Tuning a minibinder against the chaperone SycN

The target is SycN, a type III secretion chaperone from Oceanospirillales, or possibly one domain of it.

Target sequence: MRDIVASAVADFARTMDVDNLELPENGDAICFAFDTAGQFFIEYDDLGLYLCLAREVPEYDAAEKAATAFQLCHYKNSRKYDTQMAIKDGNQMILLAYLAQDQVTGPEVEAVLQHLVQLHDRVQG

Starting binder, 84 residues: DNHIPLRIPKKYREQLADVFPEIFSLIRKGKMSKKQKKEFLSLFKQLMEIMTSGRKFKKKNQKKLEKVIKKLQKLVEEVEKENN

Backbone model:
Amino acid sequence: MRDIVASAVADFARTMDVDNLELPENGDAICFAFDTAGQFFIEYDDLGLYLCLAREVPEYDAAEKAATAFQLCHYKNSRKYDTQMAIKDGNQMILLAYLAQDQVTGPEVEAVLQHLVQLHDRVQG
Amino acid sequence: DNHIPLRIPKKYREQLADVFPEIFSLIRKGKMSKKQKKEFLSLFKQLMEIMTSGRKFKKKNQKKLEKVIKKLQKLVEEVEKENN
């Protein structure tokens, strides 16, 4: 699993021409900070890859946006990726996708990022 | 680790997708009291704290999550009962 993830992330980073890799002070996740898309986090376990895209949301709007995100993630799970939402600190909407180990490639990581961007755009919408 | 939300089972995510739109429908229709809206926001905060509390879904998270979902469902039932 570790070698598969390392290869996929290296391919993804190369394809994205990313220079602003952010390492969390106390976390295991790899961070890619995109100007428009948001903050993209990658972490893995023994079974697969966790992929998160975080964007700010106004606190007054977070609960209503959460309702929309719950519904959108329900339908999207049935079609392509198993996705989920959370709100961190009342003002950061996080959309999470999970790839099983046989899906972990650079192109698939990019496809998940695009999917999470589309979901965020629809939530904000 | 603080950036990756707790991945929760699909059945709970489906229950939340059912109850949240009902709550916002009741709010828009003016059917929730000020106290009931405050209770909802407290439960929403509790829910988000559970979902961002760590990386692994444990039995304690499951118990807290089930309790919050039941309270949200009960809140909807109470609002509907009081308006019928």
């Amino acid at each position: 699993m570790r070698d598969i993830v390392a290869s996929a992330v290296a391919d993804f980073a190369r394809t994205m021409d990313v220079d602003n890799l952010e390492l969390p002070e106390n976390g295991d996740a790899i961070c890619f900070a995109f100007d428009t898309a948001g903050q993209f986090f990658i972490e893995y376990d023994d079974l697969g890859l966790y992929l998160c895209l975080a964007r700010e949301v106004p606190e007054y709007d977070a609960a209503e946006k959460a309702a929309t995100a719950f519904q959108l993630c329900h339908y999207k799970n049935s079609r392509k990726y198993d996705t989920q939402m959370a709100i961190k600190d009342g003002n950061q909407m996080i959309l999470l996708a999970y790839l099983a180990q046989d899906q972990v490639t650079g192109p698939e990581v990019e496809a998940v990022l695009q999917h999470l961007v589309q979901l965020h755009d629809r939530v904000q919408g | 680790d603080n950036h990756i939300p707790l991945r929760i089972p699909k059945k709970y995510r489906e229950q939340l997708a059912d109850v949240f739109p009902e709550i916002f429908s009741l709010i828009r229709k003016g059917k929730m009291s000020k106290k009931q809206k405050k209770e909802f926001l407290s439960l929403f905060k509790q829910l988000m704290e559970i979902m961002t509390s760590g990386r692994k879904f444990k039995k304690k998270n499951q118990k807290k999550l089930e309790k919050v979902i039941k309270k949200l469902q009960k809140l909807v039932e109470e609002v509907e009962k009081e308006n019928n």

The site has two parts. A sheet bearing target F41, E43, Y50 and Q84 to K88 receives the binder's N-terminal loop. Beside it, a helical surface running from target A62 to Y75, with F70 in the middle, meets the binder's first two helices. Each variant is built on the baseline, the best design so far, and every change is to the binder. All structures and all gains, losses and ties here are computed, not measured.

What does H3→M + R7→Q + L41→M do? H3 rests on target F41, R7 forms a salt bridge with target D82 and lies against L96 and Y98, and L41 has no steady partner.

Prediction: The trio is predicted to strengthen binding and becomes the baseline. M3 reaches target F41, K88 and I94, Q7 meets Y50 and hydrogen-bonds to Q84, and M41 finds A63. The added nonpolar contact may outweigh the lost salt bridge, though no single change can take the credit.

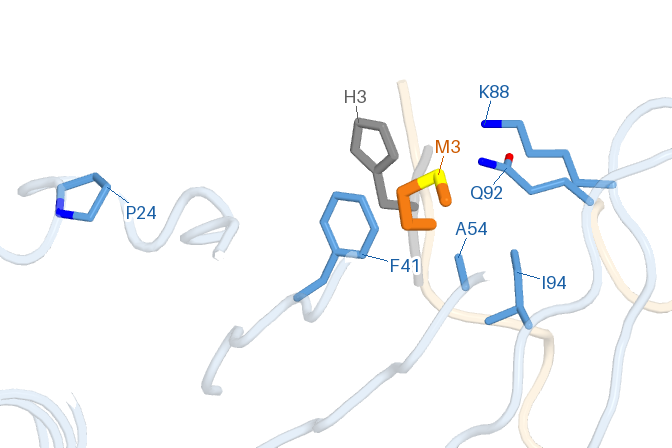
H3→M near target F41, K88 and I94, with the old side chain gray, the new one orange and target residues blue. Only one of the repeated predictions is pictured each time, with dashes for its possible hydrogen bonds; the discussion ignores those that don't recur across predictions.

How about M3→A + F24→H? M3 spans target F41, K88 and I94, while F24 covers A63, E64 and A67.

Prediction: Binding is predicted to weaken sharply. A3 keeps only target F41, and H24 loses A63. Both changes remove hydrophobic surface, which probably explains the drop.

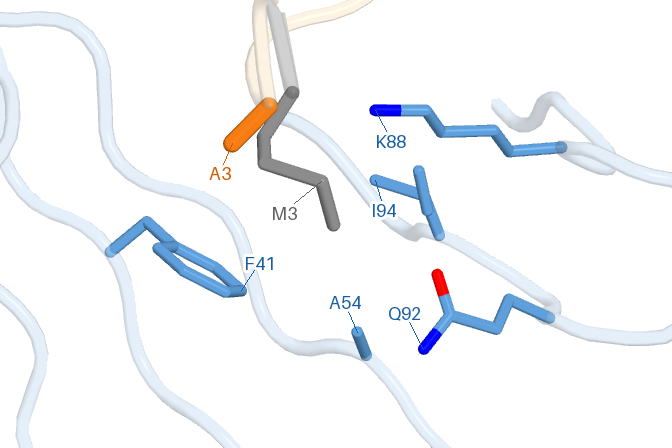
M3→A near target F41, K88 and I94.

What happens with D1→Y + M3→F? D1 only grazes target K88, and M3 sits among F41, K88 and I94.

Prediction: This pair is predicted to weaken binding. Y1 finds no steady partner, while F3 keeps methionine's contacts and adds target A54. The contacts do not explain the loss.

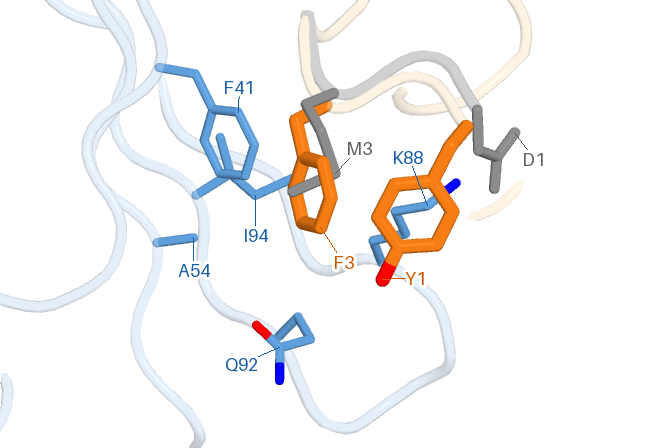
D1→Y + M3→F, with target F41, A54, K88 and I94.

Where does I4→V + M51→Q lead? I4 lies against target E43 and Y50, and M51 against F70 and A86.

Prediction: The variant is predicted to strengthen binding, so both changes carry forward. V4 keeps the same partners. Q51 leaves target F70 but hydrogen-bonds to the backbone of M85 and I87. An amide can satisfy exposed backbone groups along a strand as methionine cannot, a plausible source of the gain.

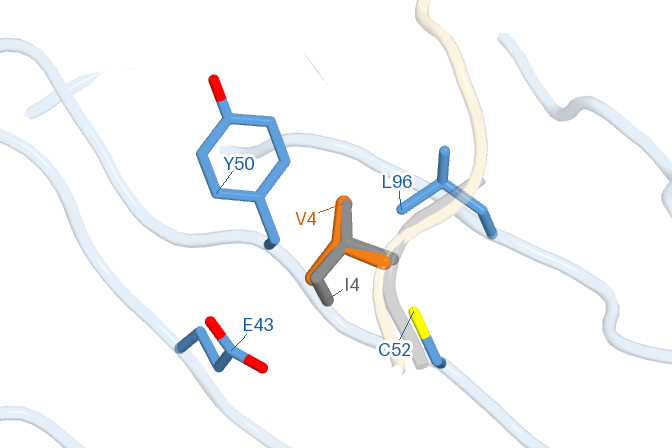
I4→V beside target E43, Y50 and C52.

What comes of E14→D + M48→Q? E14 touches target H74 and Y75, and M48 touches I87 and G90.

Prediction: Binding is predicted to stay about level, and the baseline stands. D14 hydrogen-bonds to target H74 and Q48 to the backbone of G90. Contact with Y75 at position 14 disappears, as does the bond from binder Q7 to target Q84, so gains and losses may cancel.

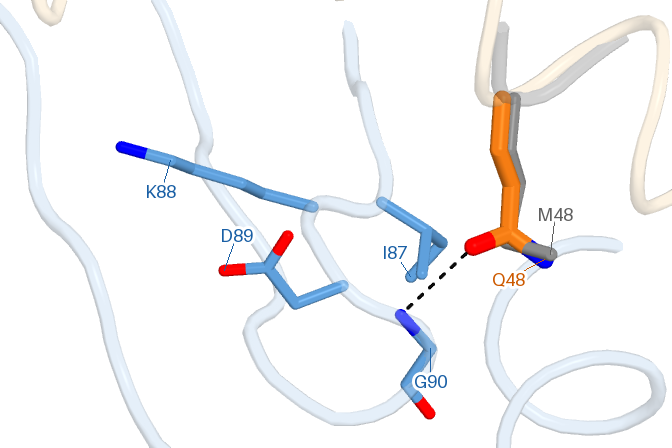
M48→Q beside target I87 and G90.

How does I8→S + L47→Y fare? I8 makes a backbone hydrogen bond to target Q84, and L47 leans on F70.

Prediction: The changes are predicted to weaken binding greatly. S8 has no steady contact, while Y47 still meets target F70. Serine could make the same backbone bond, so isoleucine may be holding the loop in position. Tyrosine may also crowd the space beside F70.

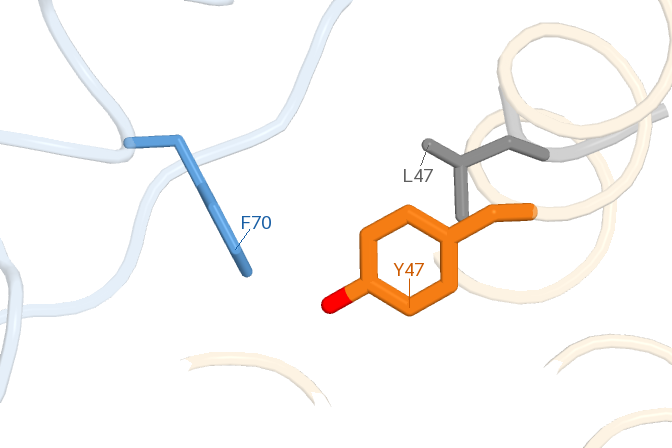
L47→Y next to target F70.

What about Q7→H + F20→I? Q7 touches target Y50 and hydrogen-bonds to Q84, while F20 covers A67 and F70.

Prediction: Together they are predicted to weaken binding. H7 gains target L96 and Y98 but gives up the Q84 bond. I20 loses A67, and binder A17 slips off target F70, suggesting a looser fit for the first helix.

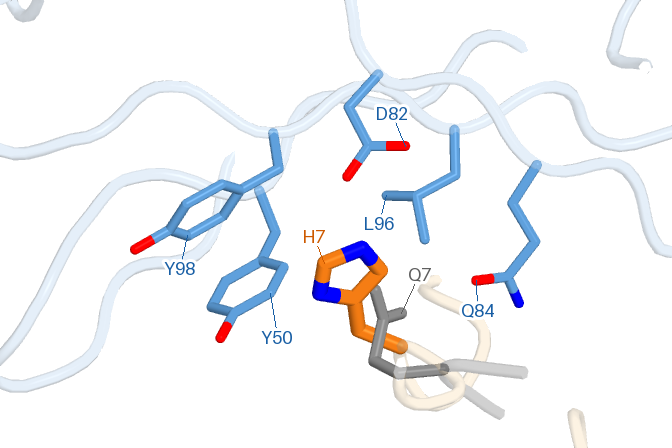
Q7→H among target Y50, Q84, L96 and Y98.

What is the effect of F40→W + L47→A? F40 contacts target A63, and L47 contacts F70.

Prediction: This is predicted to weaken binding severely. W40 gains no new partner, A47 no longer reaches the target, and binder R28 loses its salt bridge to target E64. A gap beside F70 is a likely cost, although the bulkier tryptophan could contribute.

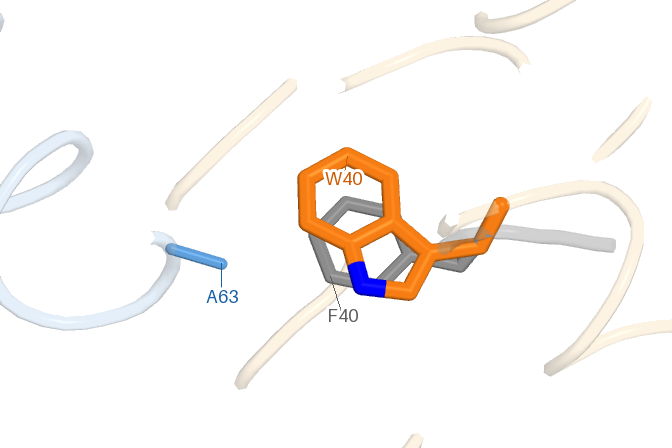
F40→W next to target A63.

What does Q7→S + R13→K + E14→R bring? Q7 engages target Y50 and Q84, R13 pairs with D82 and lies along Q84, and E14 touches H74 and Y75.

Prediction: The set is predicted to weaken binding by a wide margin. S7 only brushes target Q84, K13 trades the D82 salt bridge for contact with H74, and R14 has no steady partner. Lysine keeps the charge but lacks arginine's reach and broad hydrogen-bonding tip, which may matter here.

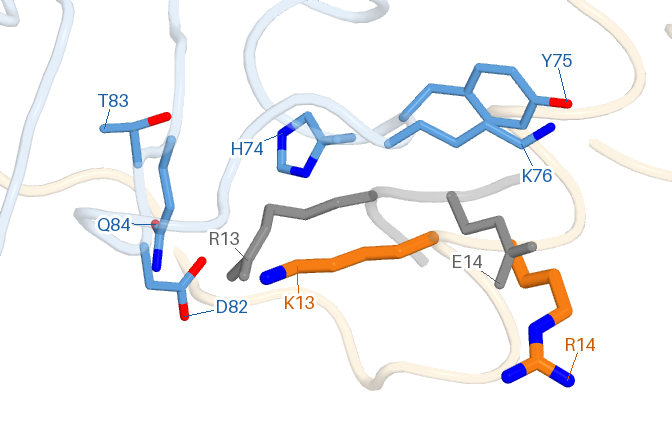
R13→K + E14→R near target H74, Y75, D82 and Q84.

How does the interface take F20→A + M48→L? F20 lies over target A67 and F70, and M48 against I87 and G90.

Prediction: Binding is predicted to weaken substantially. A20 loses target A67, and L48 swaps G90 for A86. Binder A17 again parts from target F70. Removing the ring at position 20 probably leaves a hollow in the hydrophobic interface.

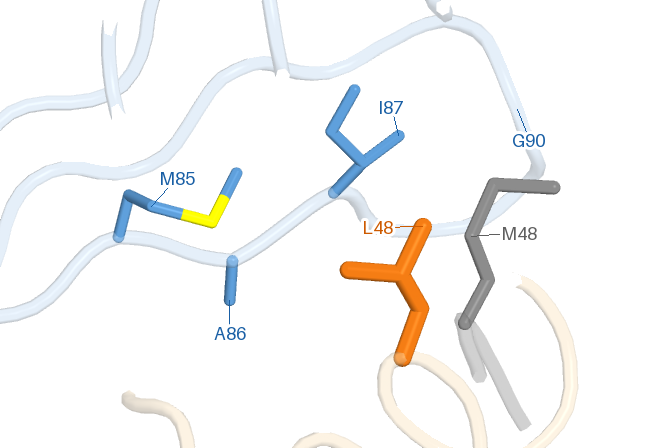
M48→L near target A86, I87 and G90.

What follows from N2→S + M48→Q? N2 skims target E43 and K88, and M48 contacts I87 and G90.

Prediction: The pair is predicted to strengthen binding and forms the new baseline. S2 hydrogen-bonds to target E43, and Q48 keeps I87 while bonding to the G90 backbone. M48→Q gave a tie when paired with E14→D, so its partner seems to matter: serine may help here, or aspartate may have hurt there.

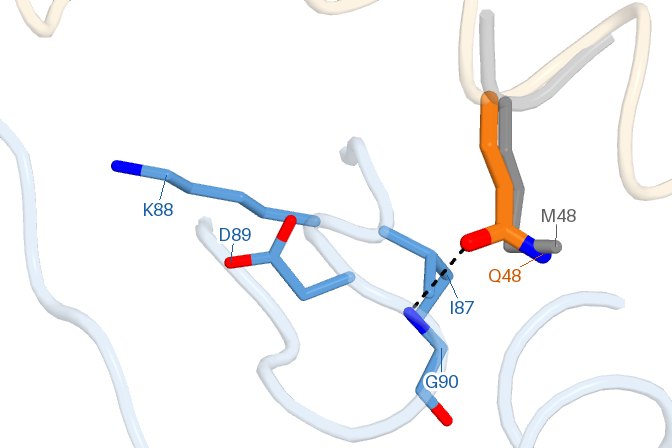
M48→Q with target I87, K88, D89 and G90.

What would Q48→F + Q51→R do? Q48 touches target I87 and bonds to the G90 backbone, while Q51 touches A86 and bonds to the backbone of M85 and I87.

Prediction: They are predicted to weaken binding drastically. F48 spreads across target F70 and M85 to I87, but R51 has no steady contact, and both glutamines' hydrogen bonds are gone. The extra nonpolar contact apparently cannot replace them.

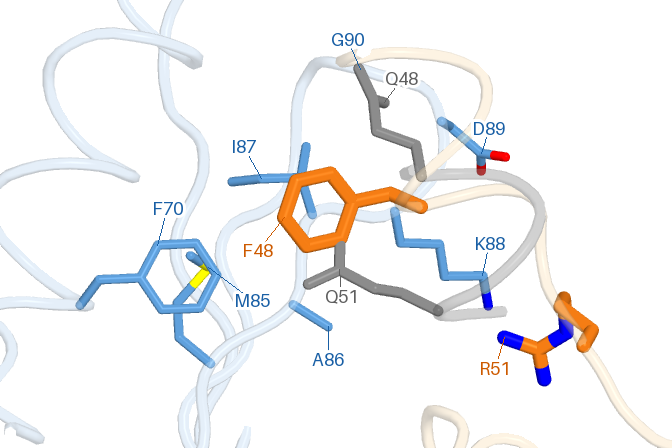
Q48→F + Q51→R near target F70, M85 to I87, and G90.

How about V4→R + F20→L + R55→D? V4 sits on target E43, Y50 and C52, F20 on A67 and F70, and R55 pairs with E43 and touches Y50.

Prediction: The combination is predicted to weaken binding heavily. R4 takes over the salt bridge to target E43, L20 keeps both partners, and D55 loses contact. Aspartate near target E43 and D45 may be repelled, but the other changes could share the blame.

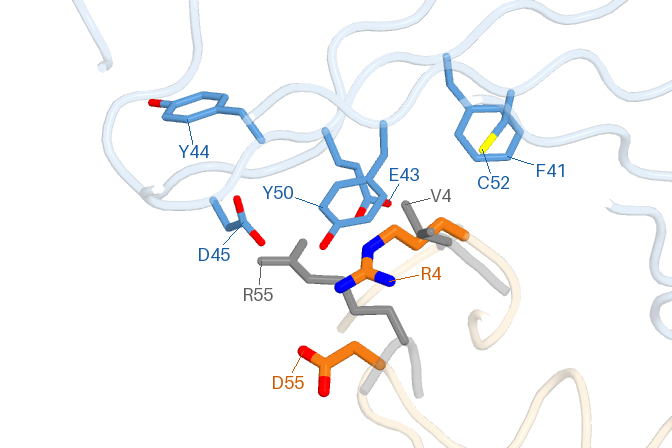
V4→R + R55→D near target E43, D45, Y50 and C52.

What happens with L16→E + A17→L? Both original residues touch target F70, and A17 also meets Y75.

Prediction: This variant is predicted to weaken binding greatly, and no reliable bound arrangement emerges. With no contacts to read, one can only suspect that a charge beside target F70, or extra bulk in alanine's place, disrupts the fit.

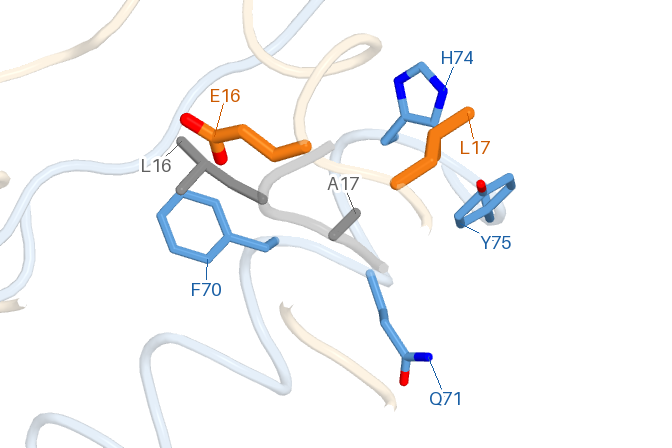
L16→E + A17→L laid onto the baseline's pose, near target F70, Q71, H74 and Y75.

Where does S2→H + E14→R land? S2 hydrogen-bonds to target E43, and E14 touches H74.

Prediction: Binding is predicted to remain much the same, so the baseline stays. H2 has no steady partner, and R14 still touches target H74. The serine bond looks dispensable here. Tolerance of R14 also suggests that Q7→S or R13→K drove the earlier loss.

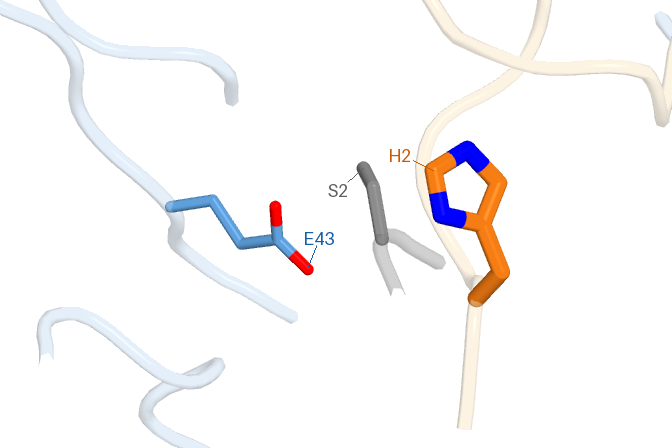
S2→H near target E43.

What do V4→L + R28→Q do? V4 contacts target E43, Y50 and C52, and R28 forms a salt bridge with E64.

Prediction: These changes are predicted to weaken binding. L4 loses target C52, and Q28 hardly reaches E64. Losing the charge pair may be costly, and leucine may unsettle the loop, since binder Q7 also lets go of target Q84.

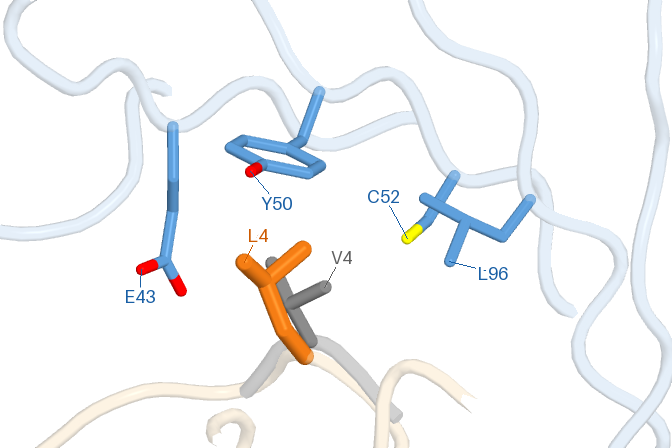
V4→L beside target E43, Y50 and C52.

What comes of F20→K + T52→I + R55→Y? F20 covers target A67 and F70, T52 touches K88, and R55 engages E43 and Y50.

Prediction: Binding is predicted to weaken sharply, with the binder's placement too uncertain to interpret. Putting a charge into the hydrophobic patch and removing the partner of target E43 are both plausible causes.

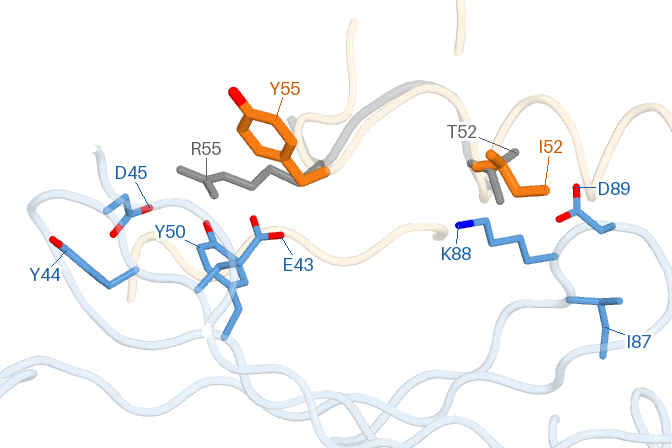
T52→I + R55→Y laid onto the baseline's pose, near target E43, Y50 and K88.

How does S2→Y + F44→V fare? S2 bonds to target E43, and F44 nestles among A62, A63, A66 and I87.

Prediction: The pair is predicted to weaken binding severely, and the complex cannot be modelled with confidence. Position 2 tolerated histidine, so suspicion falls mainly on valine, probably too small to cover the target's alanine patch.

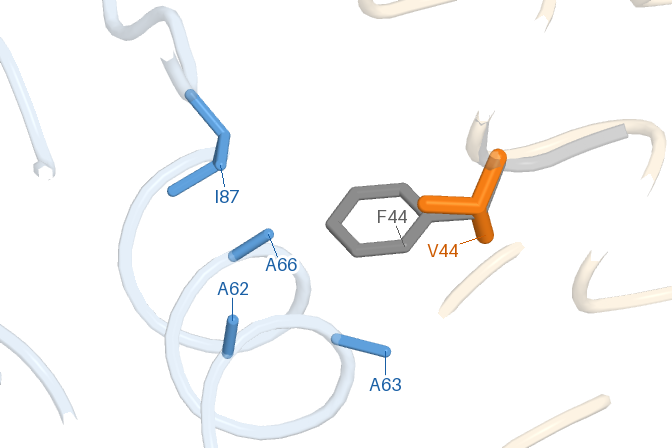
F44→V laid onto the baseline's pose, near target A62, A63, A66 and I87.

The best design overall carries N2→S + H3→M + I4→V + R7→Q + L41→M + M48→Q + M51→Q. Its modelled interface is confident, and it is predicted to bind much more strongly than the starting binder.

Final sequence: DSMVPLQIPKKYREQLADVFPEIFSLIRKGKMSKKQKKEFMSLFKQLQEIQTSGRKFKKKNQKKLEKVIKKLQKLVEEVEKENN

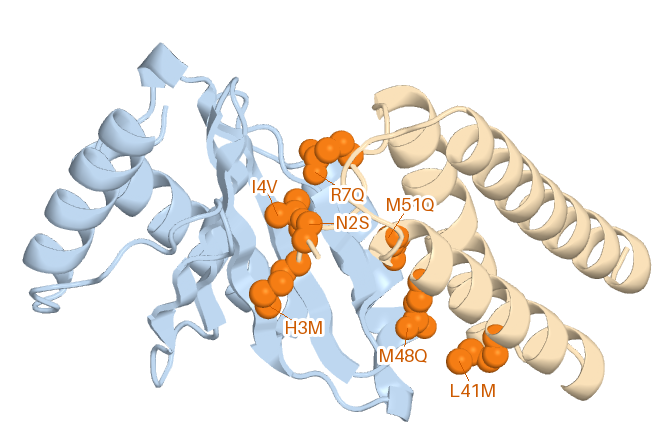
The final complex, with the target pale blue, the binder pale orange and side chains that differ from the start as orange spheres.

So what does SycN want? Changes always came in groups, so each preference is an inference. On the helical surface, the predictions favor hydrophobic cover: binder L16, A17, F20 and L47 around target F70, and F24, F40 and F44 over the nearby alanines. Every variant that shrank or charged these positions is predicted to bind less well.

On the sheet, the predictions favor methionine at binder position 3, compact valine at 4 and isoleucine at 8, with glutamines at 7, 48 and 51 offering hydrogen bonds to target Q84 and the backbone from M85 to G90. They also favor keeping binder R13, R28 and R55 opposite target D82, E64 and E43, while positions 2 and 14 look more forgiving. The things to avoid are gaps or charges near target F70, bulky replacements for the glutamines at 48 and 51, and an acidic side chain facing target E43.